# Side-chain substitutions in a minibinder against a hydrogenase maturation protease

A site that mixes nonpolar and charged groups poses two problems at once: a binder must cover the hydrocarbon, yet leave each charge in reach of water or a polar partner. The target here, a hydrogenase maturation protease from the DPANN group, presented such a site, with leucines and aromatic rings lying beside carboxylates and lysines.

Target sequence: MIYVVSIKKKKKILVFGNPLLEFDSLPLRLLPRLRKAFPEVEFKEIDSAEDLEKEGRNLLILDSADGIKKTVVAKSIEGLEAGKLFTLHDFGLAHYLKLLKKAGLVDSVRIFCVPKNAGEEKAFRELRALLKRC

The starting design was a 78-residue minibinder that met this surface with two helices and nearby loops.

Starting sequence: RIRFDGENSEEIERELEDIVGRLFRLARRLYRQGKISRRQYFRLVIDLAEMLLEDDTVELPRRLRRMIRRVKRRARRQ

Computed backbone of the complex, before any changes:
Amino acid sequence: MIYVVSIKKKKKILVFGNPLLEFDSLPLRLLPRLRKAFPEVEFKEIDSAEDLEKEGRNLLILDSADGIKKTVVAKSIEGLEAGKLFTLHDFGLAHYLKLLKKAGLVDSVRIFCVPKNAGEEKAFRELRALLKRC
Amino acid sequence: RIRFDGENSEEIERELEDIVGRLFRLARRLYRQGKISRRQYFRLVIDLAEMLLEDDTVELPRRLRRMIRRVKRRARRQ
């Protein structure tokens, strides 16, 4: 008999590359270290917002962002849009997520944003700390 | 507020048209897959059109805005 199921950690994190920055894809470069540090987490690489409705109702996303000095977590789509340079990738993703939320297919979205120009070691340490708190 | 301006606008406009098209196709796909009802589908199309027309983060090309308004009008008649 399963009495109580406690889920203490994130099971799947969707890792976005920014197609407009073909040479520097910091989230993708961090994956080997992230998989080693969090072996129980599935880090799934995605290259577009297509089929996001198949990824569950509580979405965890790792992406890069301009205009930030350190890794942050955006707890909403609106937080992703505020106060930074906005790419066509970000525009498409934001509206896709808004549509899924309006359709009742997504309950929550959390987006971990690493600075596009950060060093890998600093970004990894910051992201590891944020992920441990989840 | 951030908007896309610049001399590479033809590529940006083409990409915006593709993104918008994919968003409406998503709504249709959800309906055809039985994940939303017909009534929910047309409501979603209207909501999507309103979100795109009212979104200040990107200024959509005039031609694309006209298309979105037409789609909204047709969805309201359903």
């Amino acid at each position: 008999m399963i009495y109580v199921v406690s889920i203490k950690k994130k099971k799947k994190i969707l890792v976005f590359g920014n197609p407009l920055l073909e040479f520097d894809s910091l989230p993708l470069r961090l994956l080997p270290r992230l998989r080693k540090a969090f072996p129980e987490v599935e880090f799934k690489e995605i290259d577009s917002a297509e089929d996001l409705e198949k990824e569950g109702r509580n979405l965890l996303i790792l992406d890069s962002a301009d205009g930030i000095k350190k890794t942050v977590v955006a707890k909403s789509i609106e937080g992703l849009e505020a106060g930074k340079l906005f790419t066509l990738h970000d525009f498409g993703l934001a509206h896709y997520l808004k549509l899924l939320k309006k359709a009742g297919l997504v309950d929550s979205v959390r987006i971990f944003c690493v600075p596009k120009n950060a060093g890998e070691e600093k970004a990894f340490r910051e992201l590891r700390a944020l992920l441990k708190r989840c | 507020r951030i908007r896309f301006d610049g001399e590479n606008s033809e590529e940006i406009e083409r990409e915006l048209e593709d993104i918008v098209g994919r968003l409406f196709r998503l709504a249709r796909r959800l309906y055809r897959q039985g994940k939303i009802s017909r009534r929910q589908y047309f409501r979603l199309v209207i909501d999507l059109a309103e979100m795109l027309l009212e979104d200040d983060t990107v200024e959509l090309p005039r031609r694309l805005r006209r298309m979105i308004r037409r789609v909204k009008r047709r969805a309201r008649r359903q």

In each trial, a script made substitutions in the incumbent, the best design so far, and the variant was compared with it. All structures and outcomes were computed, and none was confirmed by experiment.

## Trial 1: L16A and A27G

Predicted affinity after L16A and A27G fell sharply. In the binder's first helix, L16 had rested against target L88 and F91, while A27 had grazed target L99. The variant could not be placed reliably and was discarded. Alanine removes nonpolar bulk and glycine tends to destabilize helices, so either substitution could have been responsible.

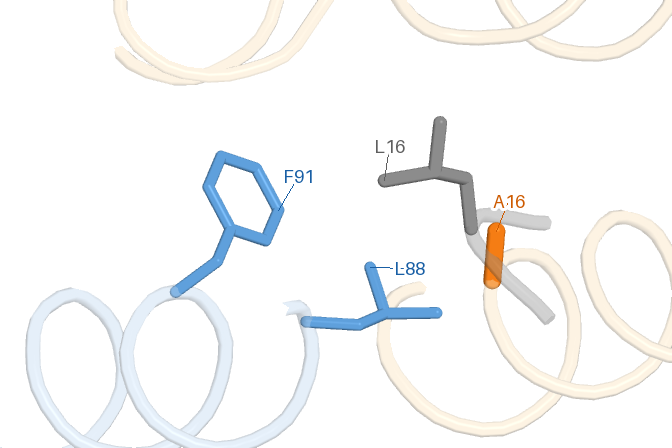
L16A beside target L88 and F91, with the old side chain in gray, the new one in orange and target residues in blue. Only one of the repeated predictions is pictured each time, with dashes for its possible hydrogen bonds; only those that persist from model to model count as bonds in the text.

## Trial 2: T57N

Modeling suggested that, upon T57N, the binder gained affinity. The loop threonine had leaned on target F86, whereas asparagine formed a hydrogen bond with target E81. An amide is a natural donor to a carboxylate, which may explain the gain, although binder R22 also acquired a salt bridge to target E50. This variant became the incumbent.

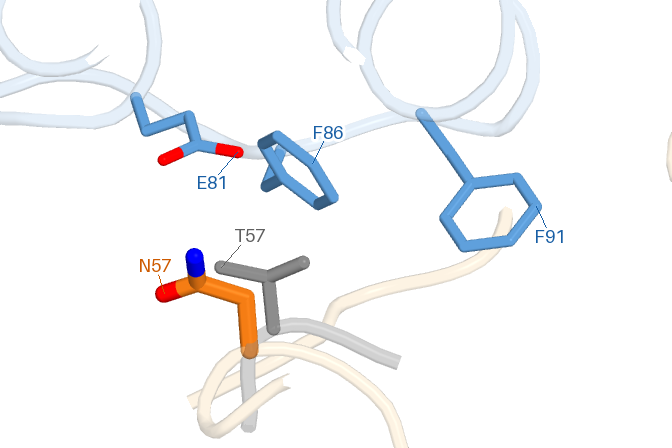
T57N with target E81, F86 and F91.

## Trial 3: R3K and L23Y

With R3K and L23Y, the binder was predicted to grip far worse, and the incumbent stood. Binder R3 had only brushed target L85 and F86, but L23, in the first helix, had nestled against target H95 and Y96. A larger, hydroxyl-bearing ring may not have fitted there, though the pair yielded no dependable complex and neither change was tested alone.

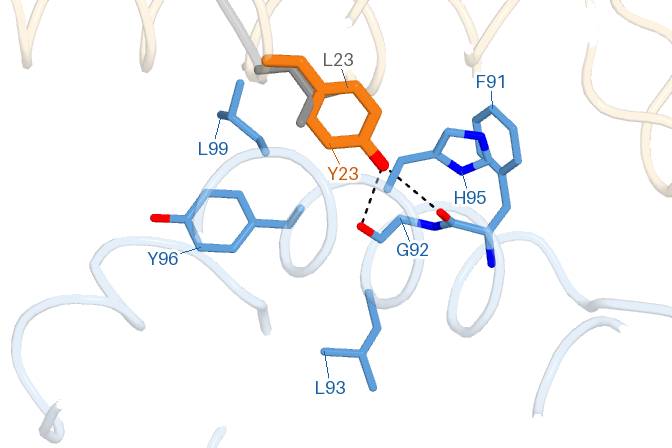
L23Y among target F91, H95, Y96 and L99.

## Trial 4: R22I and L30N

Consider R22I and L30N, which greatly weakened predicted binding and were dropped. In the binder's first helix, R22 had paired with target E50, and L30 had lain against target E53 and L105. Isoleucine cannot form a salt bridge, and asparagine is a poor partner for leucine. Either might explain why no credible binding arrangement emerged.

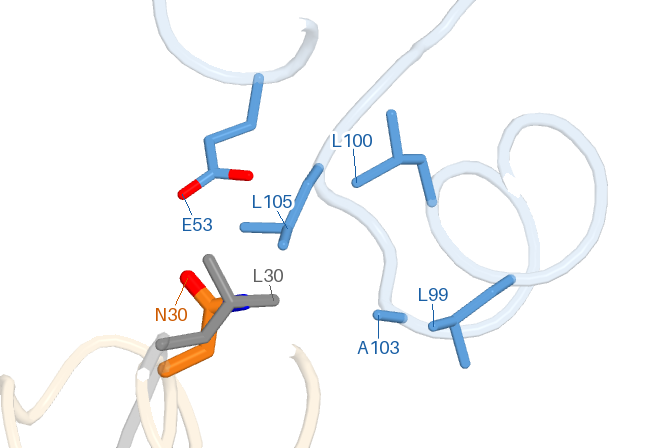
L30N near target E53, L99, L100, A103 and L105.

## Trial 5: L26F and D55E

Computed affinity after L26F and D55E improved, and both were carried forward. In the first helix, binder L26 had touched target Y96 and L99; the broader phenylalanine met target E50, E53, Y96 and L100. In the binder's loop, E55 kept the aspartate's hydrogen bond to target H95 and added contact with target F91, while remaining near the like-charged target E81.

Binder K35 also settled against target E53, but the salt bridge and hydrogen bond gained in trial 2 disappeared. Added packing plausibly outweighed those losses, although the trial could not apportion the credit.

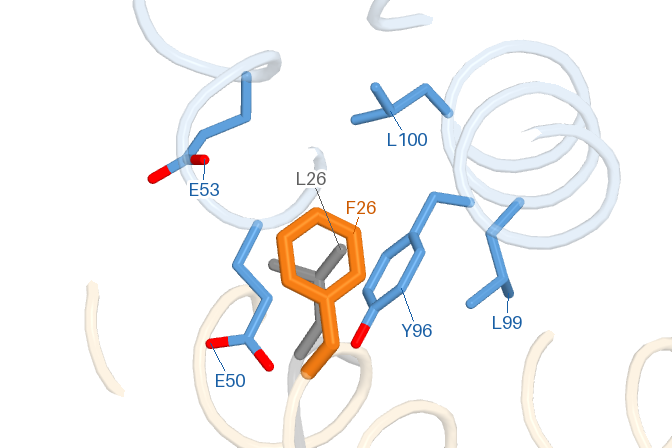
L26F with target E50, E53, Y96, L99 and L100.

## Trial 6: E55T

Upon E55T, the modeled binder lost affinity, so glutamate stayed. Threonine still touched target F91 but made no hydrogen bond to target H95, and binder L44 lost contact with target A103. The short, branched side chain probably lacked the reach this loop position favored.

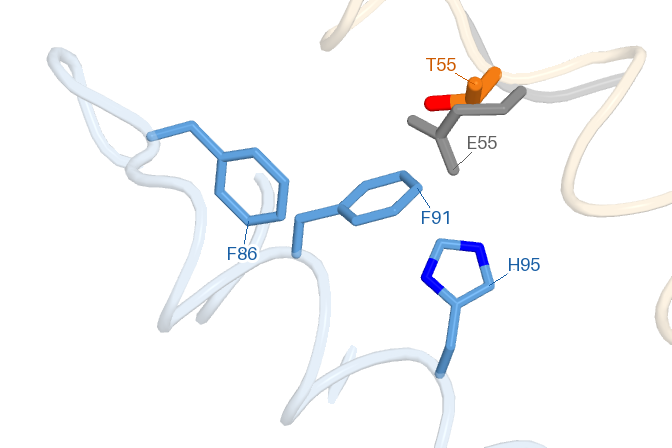
E55T beside target F86, F91 and H95.

## Trial 7: R22M and I36V

With R22M and I36V, the expected grip was weaker, and neither was kept. Before and after, binder position 22 skimmed target E50 and Y96, and loop position 36 skimmed target A103. Binder N57 moved from target F86 to L85. Removing a positive charge near a carboxylate may have mattered, but the contacts gave no clear explanation.

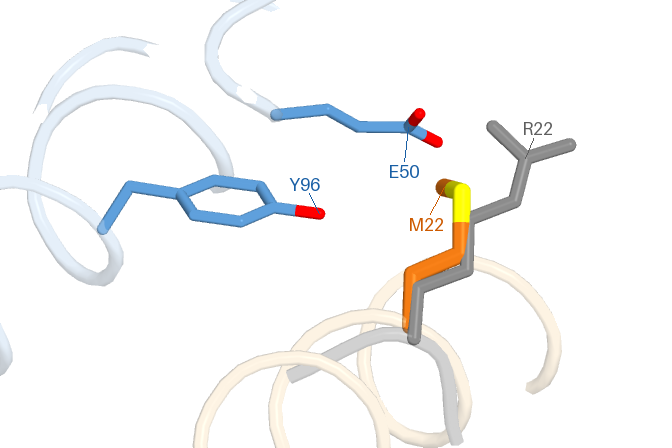
R22M near target E50 and Y96.

## Trial 8: F26L and N57G

The next pair, F26L and N57G, hurt predicted binding and was rejected. Leucine reached target Y96 and L99 but gave up the ring's contacts with target E50, E53 and L100. Glycine surrendered the asparagine's contact with target F86 and may have loosened the loop. New salt bridges, from binder R22 to target E50 and binder R29 to target D51, apparently did not compensate.

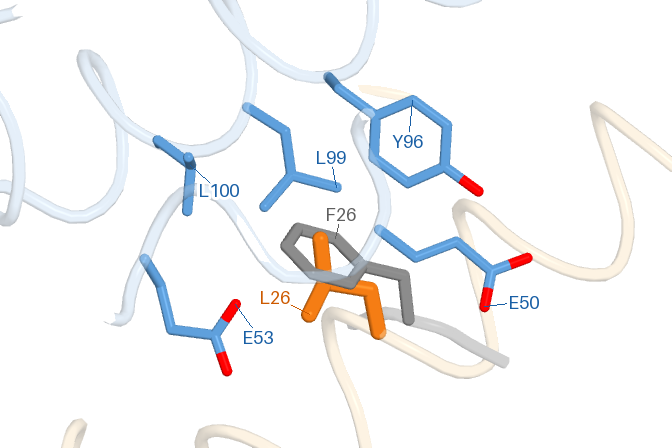
F26L with target E50, E53, Y96, L99 and L100.

## Trial 9: N8G

Predicted affinity after N8G was essentially unchanged. Neither residue at this binder loop position made lasting contact with the target, which probably explains the tolerance, although binder I2 slipped away from target F86. The incumbent remained.

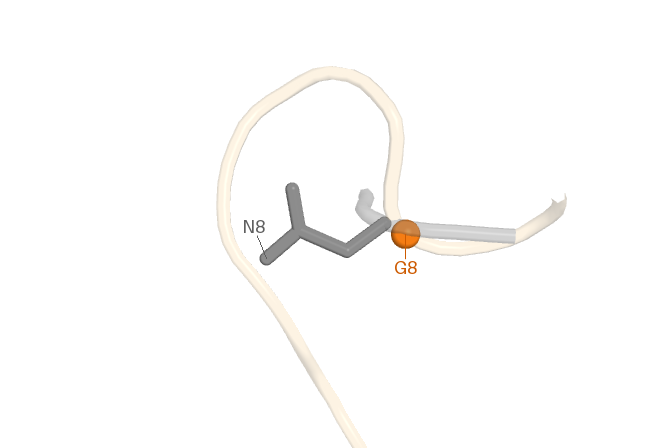
N8G, with no target residue close enough to be drawn.

## Trial 10: R29S and E55Q

Modeling suggested that, upon R29S and E55Q, the binder roughly retained its affinity, and the pair was not adopted. In the first helix, serine lost the arginine's hydrogen bond to the backbone of target E50. Binder Q55 stayed against target F91 without bonding to target H95. Threonine had lost the same bond and fared worse, so side-chain length may have mattered more than the bond itself.

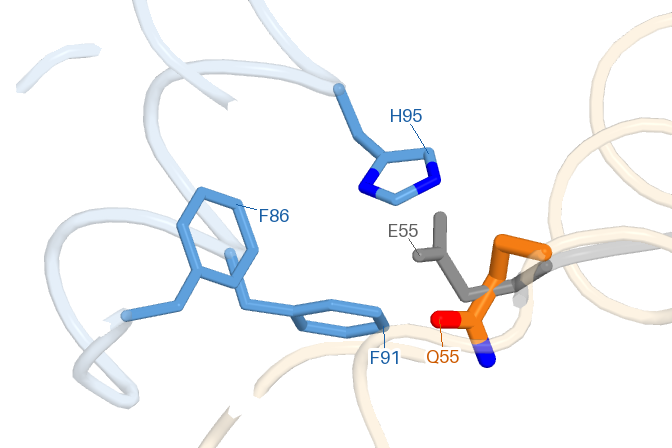
E55Q beside target F86, F91 and H95.

## Trial 11: R28E and L60I

With R28E and L60I, the binder was predicted to grip better, and it became the incumbent. Binder position 28, in the first helix, had no persistent target contact in either form, and loop position 60 only grazed target F91. Elsewhere, binder L16 lost contact with target L88, and binder E55 no longer lay near target E81. Relief of that repulsion may have helped, but the substituted residues' own contacts did not explain the gain.

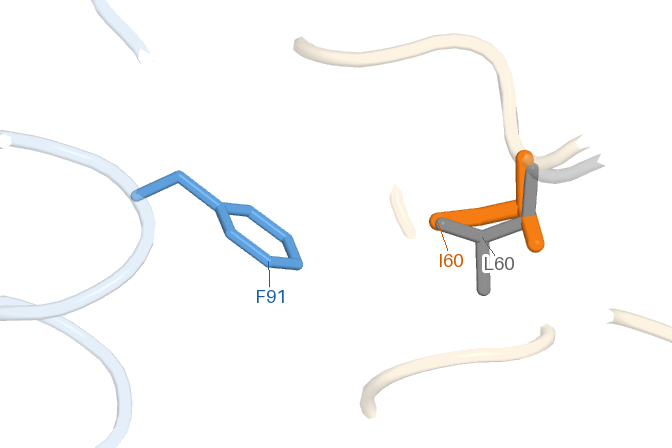
L60I near target F91.

## Trial 12: L30F and I60V

Take L30F and I60V, which badly hurt modeled binding and were discarded. Binder F30 left target E53 and spread across target L99, L100, A103 and L105, while binder V60 lost the light touch on target F91. Binder K35 traded packing for a salt bridge with target E53. The ring may have crowded its neighbors, or valine may have left the loop underpacked; wider contact did not ensure a better design.

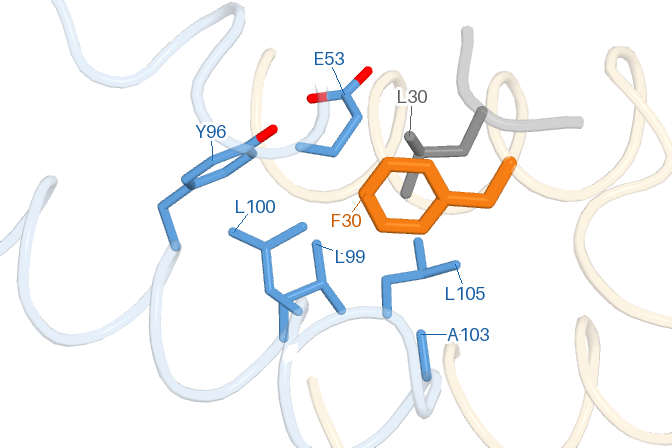
L30F among target E53, L99, L100, A103 and L105.

## Trial 13: R22K

Computed affinity after R22K was reduced, so arginine stayed. It had only skimmed target E50 and Y96, whereas lysine lay against E50 and formed a salt bridge with it. Binder R29 also gained a salt bridge to target D51. These contacts did not account for the loss, though exposed ion pairs often contribute little because forming them displaces water from both charges.

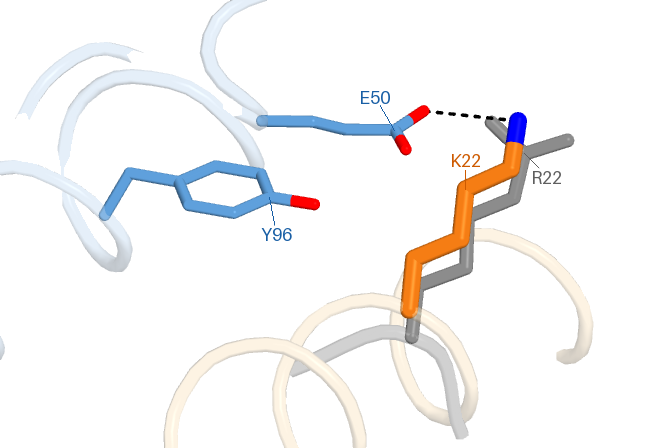
R22K near target E50 and Y96.

## Trial 14: F26Q

Upon F26Q, the binder lost predicted affinity, and the incumbent stood. The ring had covered target E50, Y96, L99 and L100, but glutamine retained only Y96. Binder L48 also parted from target L99, and binder R29 exchanged its hydrogen bond to the target E50 backbone for a salt bridge to target D51. A polar amide probably suited this largely nonpolar patch poorly.

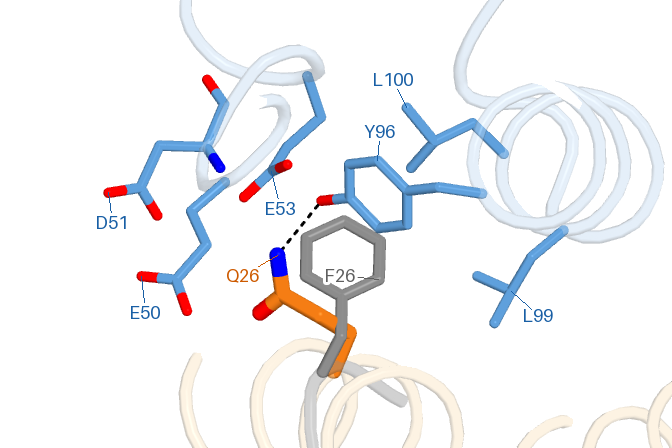
F26Q with target E50, D51, Y96, L99 and L100.

## Trial 15: G21R

With G21R, the modeled grip was about the same, and glycine was kept. Neither residue at this first-helix position engaged the target steadily, suggesting that the added charge lay outside the interface. Binder L16 regained contact with target L88 without evident benefit.

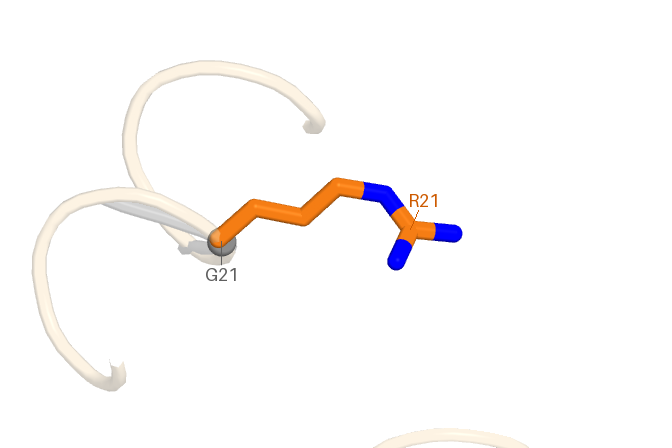
G21R, with no target residue near enough to appear.

## Trial 16: R1M and L44F

Together, R1M and L44F greatly weakened predicted binding and were rejected. Binder R1 had formed a backbone-to-backbone hydrogen bond with target F86; methionine scarcely touched F86, and binder R3 took up such a bond instead. In the second helix, position 44 went from contacting target L99 and K102 to target H95 and L99.

The whole binder shifted, separating its L16 from target F91 and its L30 and K35 from target E53. The bulky ring may have forced this movement, although R1M could have contributed.

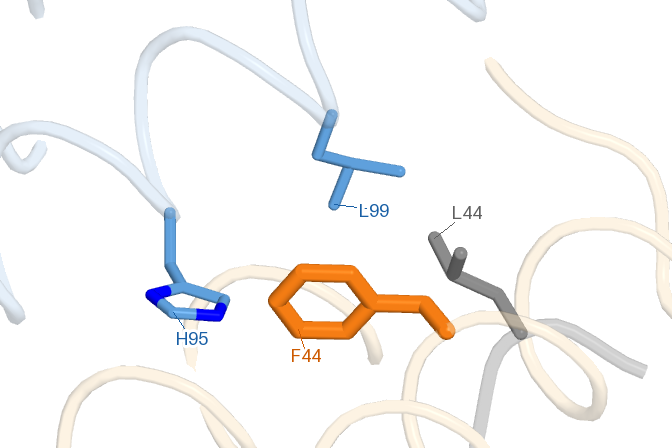
L44F beside target H95 and L99, with the old binder laid onto the new pose.

## Trial 17: F26L

Predicted affinity after F26L alone was about unchanged, and phenylalanine stayed. Leucine held target Y96 and L99 while releasing target E50 and L100, so a smaller nonpolar group seemed sufficient. This pointed toward N57G as the liability in trial 8 and cautioned against crediting L26F for trial 5, though the surrounding sequence had since changed.

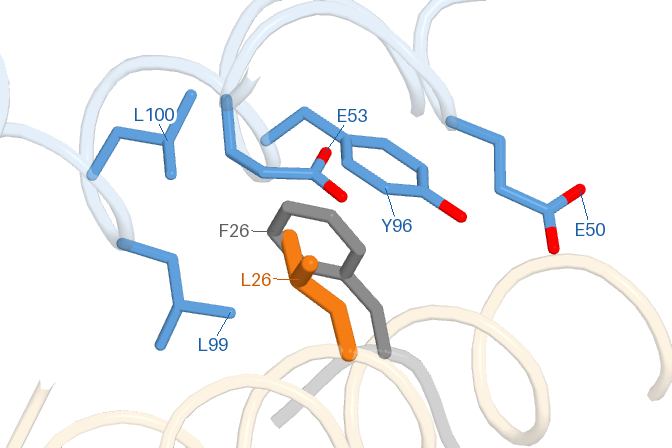
F26L among target E50, E53, Y96, L99 and L100.

## Trial 18: L48I and E55S

Modeling suggested that, upon L48I and E55S, the binder lost much affinity, and neither was retained. Binder I48 still met target L99, but binder S55 lost the hydrogen bond to target H95 and hardly reached target F91. Binder L44 and V58 also parted from target K102 and F86, respectively. Serine's short reach echoed trial 6, although branching near the backbone at position 48 could also have disturbed the second helix.

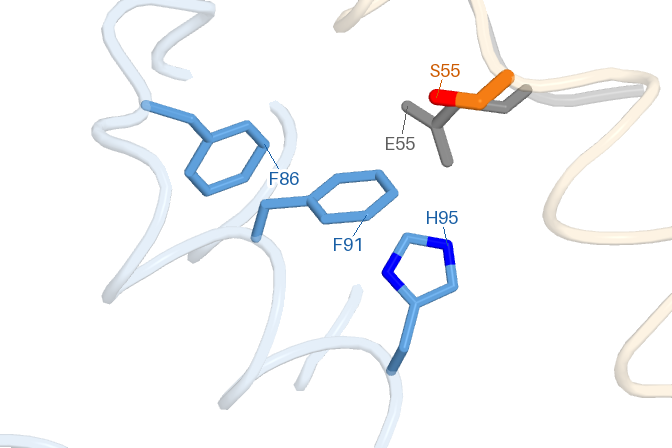
E55S beside target F86, F91 and H95.

## The resulting design and the target's preferences

The best design came from trial 11. It carried L26F, R28E, D55E, T57N and L60I, had a confidently modeled interface, and was predicted to bind far better than the start.

Final sequence: RIRFDGENSEEIERELEDIVGRLFRFAERLYRQGKISRRQYFRLVIDLAEMLLEEDNVEIPRRLRRMIRRVKRRARRQ

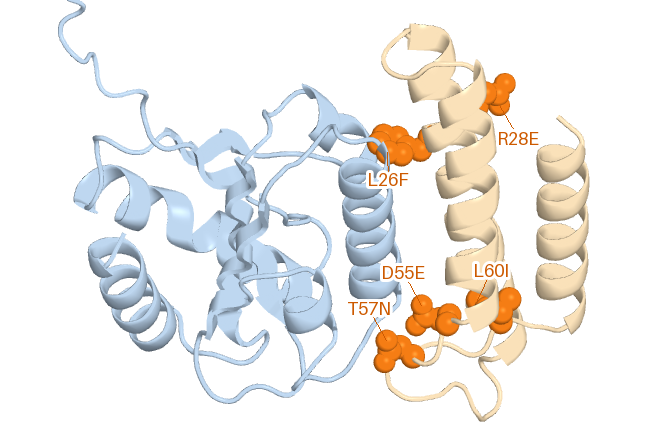
The final complex, with the target in pale blue, the binder in pale orange and side chains that differ from the start as orange spheres.

The predictions favored a nonpolar binder face. In the first helix, L16 and I19 covered target F91, L23 met target H95 and Y96, F26 spanned target Y96, L99 and L100, and L30 reached target L105. In the second, L44, L48, M51 and L52 together covered target F91, H95, K98, L99 and K102. At the edges, binder N57, V58 and the R1 backbone held target F86.

Position 26 favored phenylalanine or leucine over glutamine, position 22 arginine over lysine, and position 57 asparagine over threonine. Position 55 did best with a long polar side chain reaching target F91: glutamate also bonded to target H95, and glutamine appeared tolerable.

The predictions argued against threonine at binder position 55 and against counting on extra salt bridges. On the less direct evidence of paired substitutions, they also disfavored serine at 55, alanine at 16, asparagine at 30, glycine at 57, and aromatic rings in place of the leucines at 23, 30 and 44.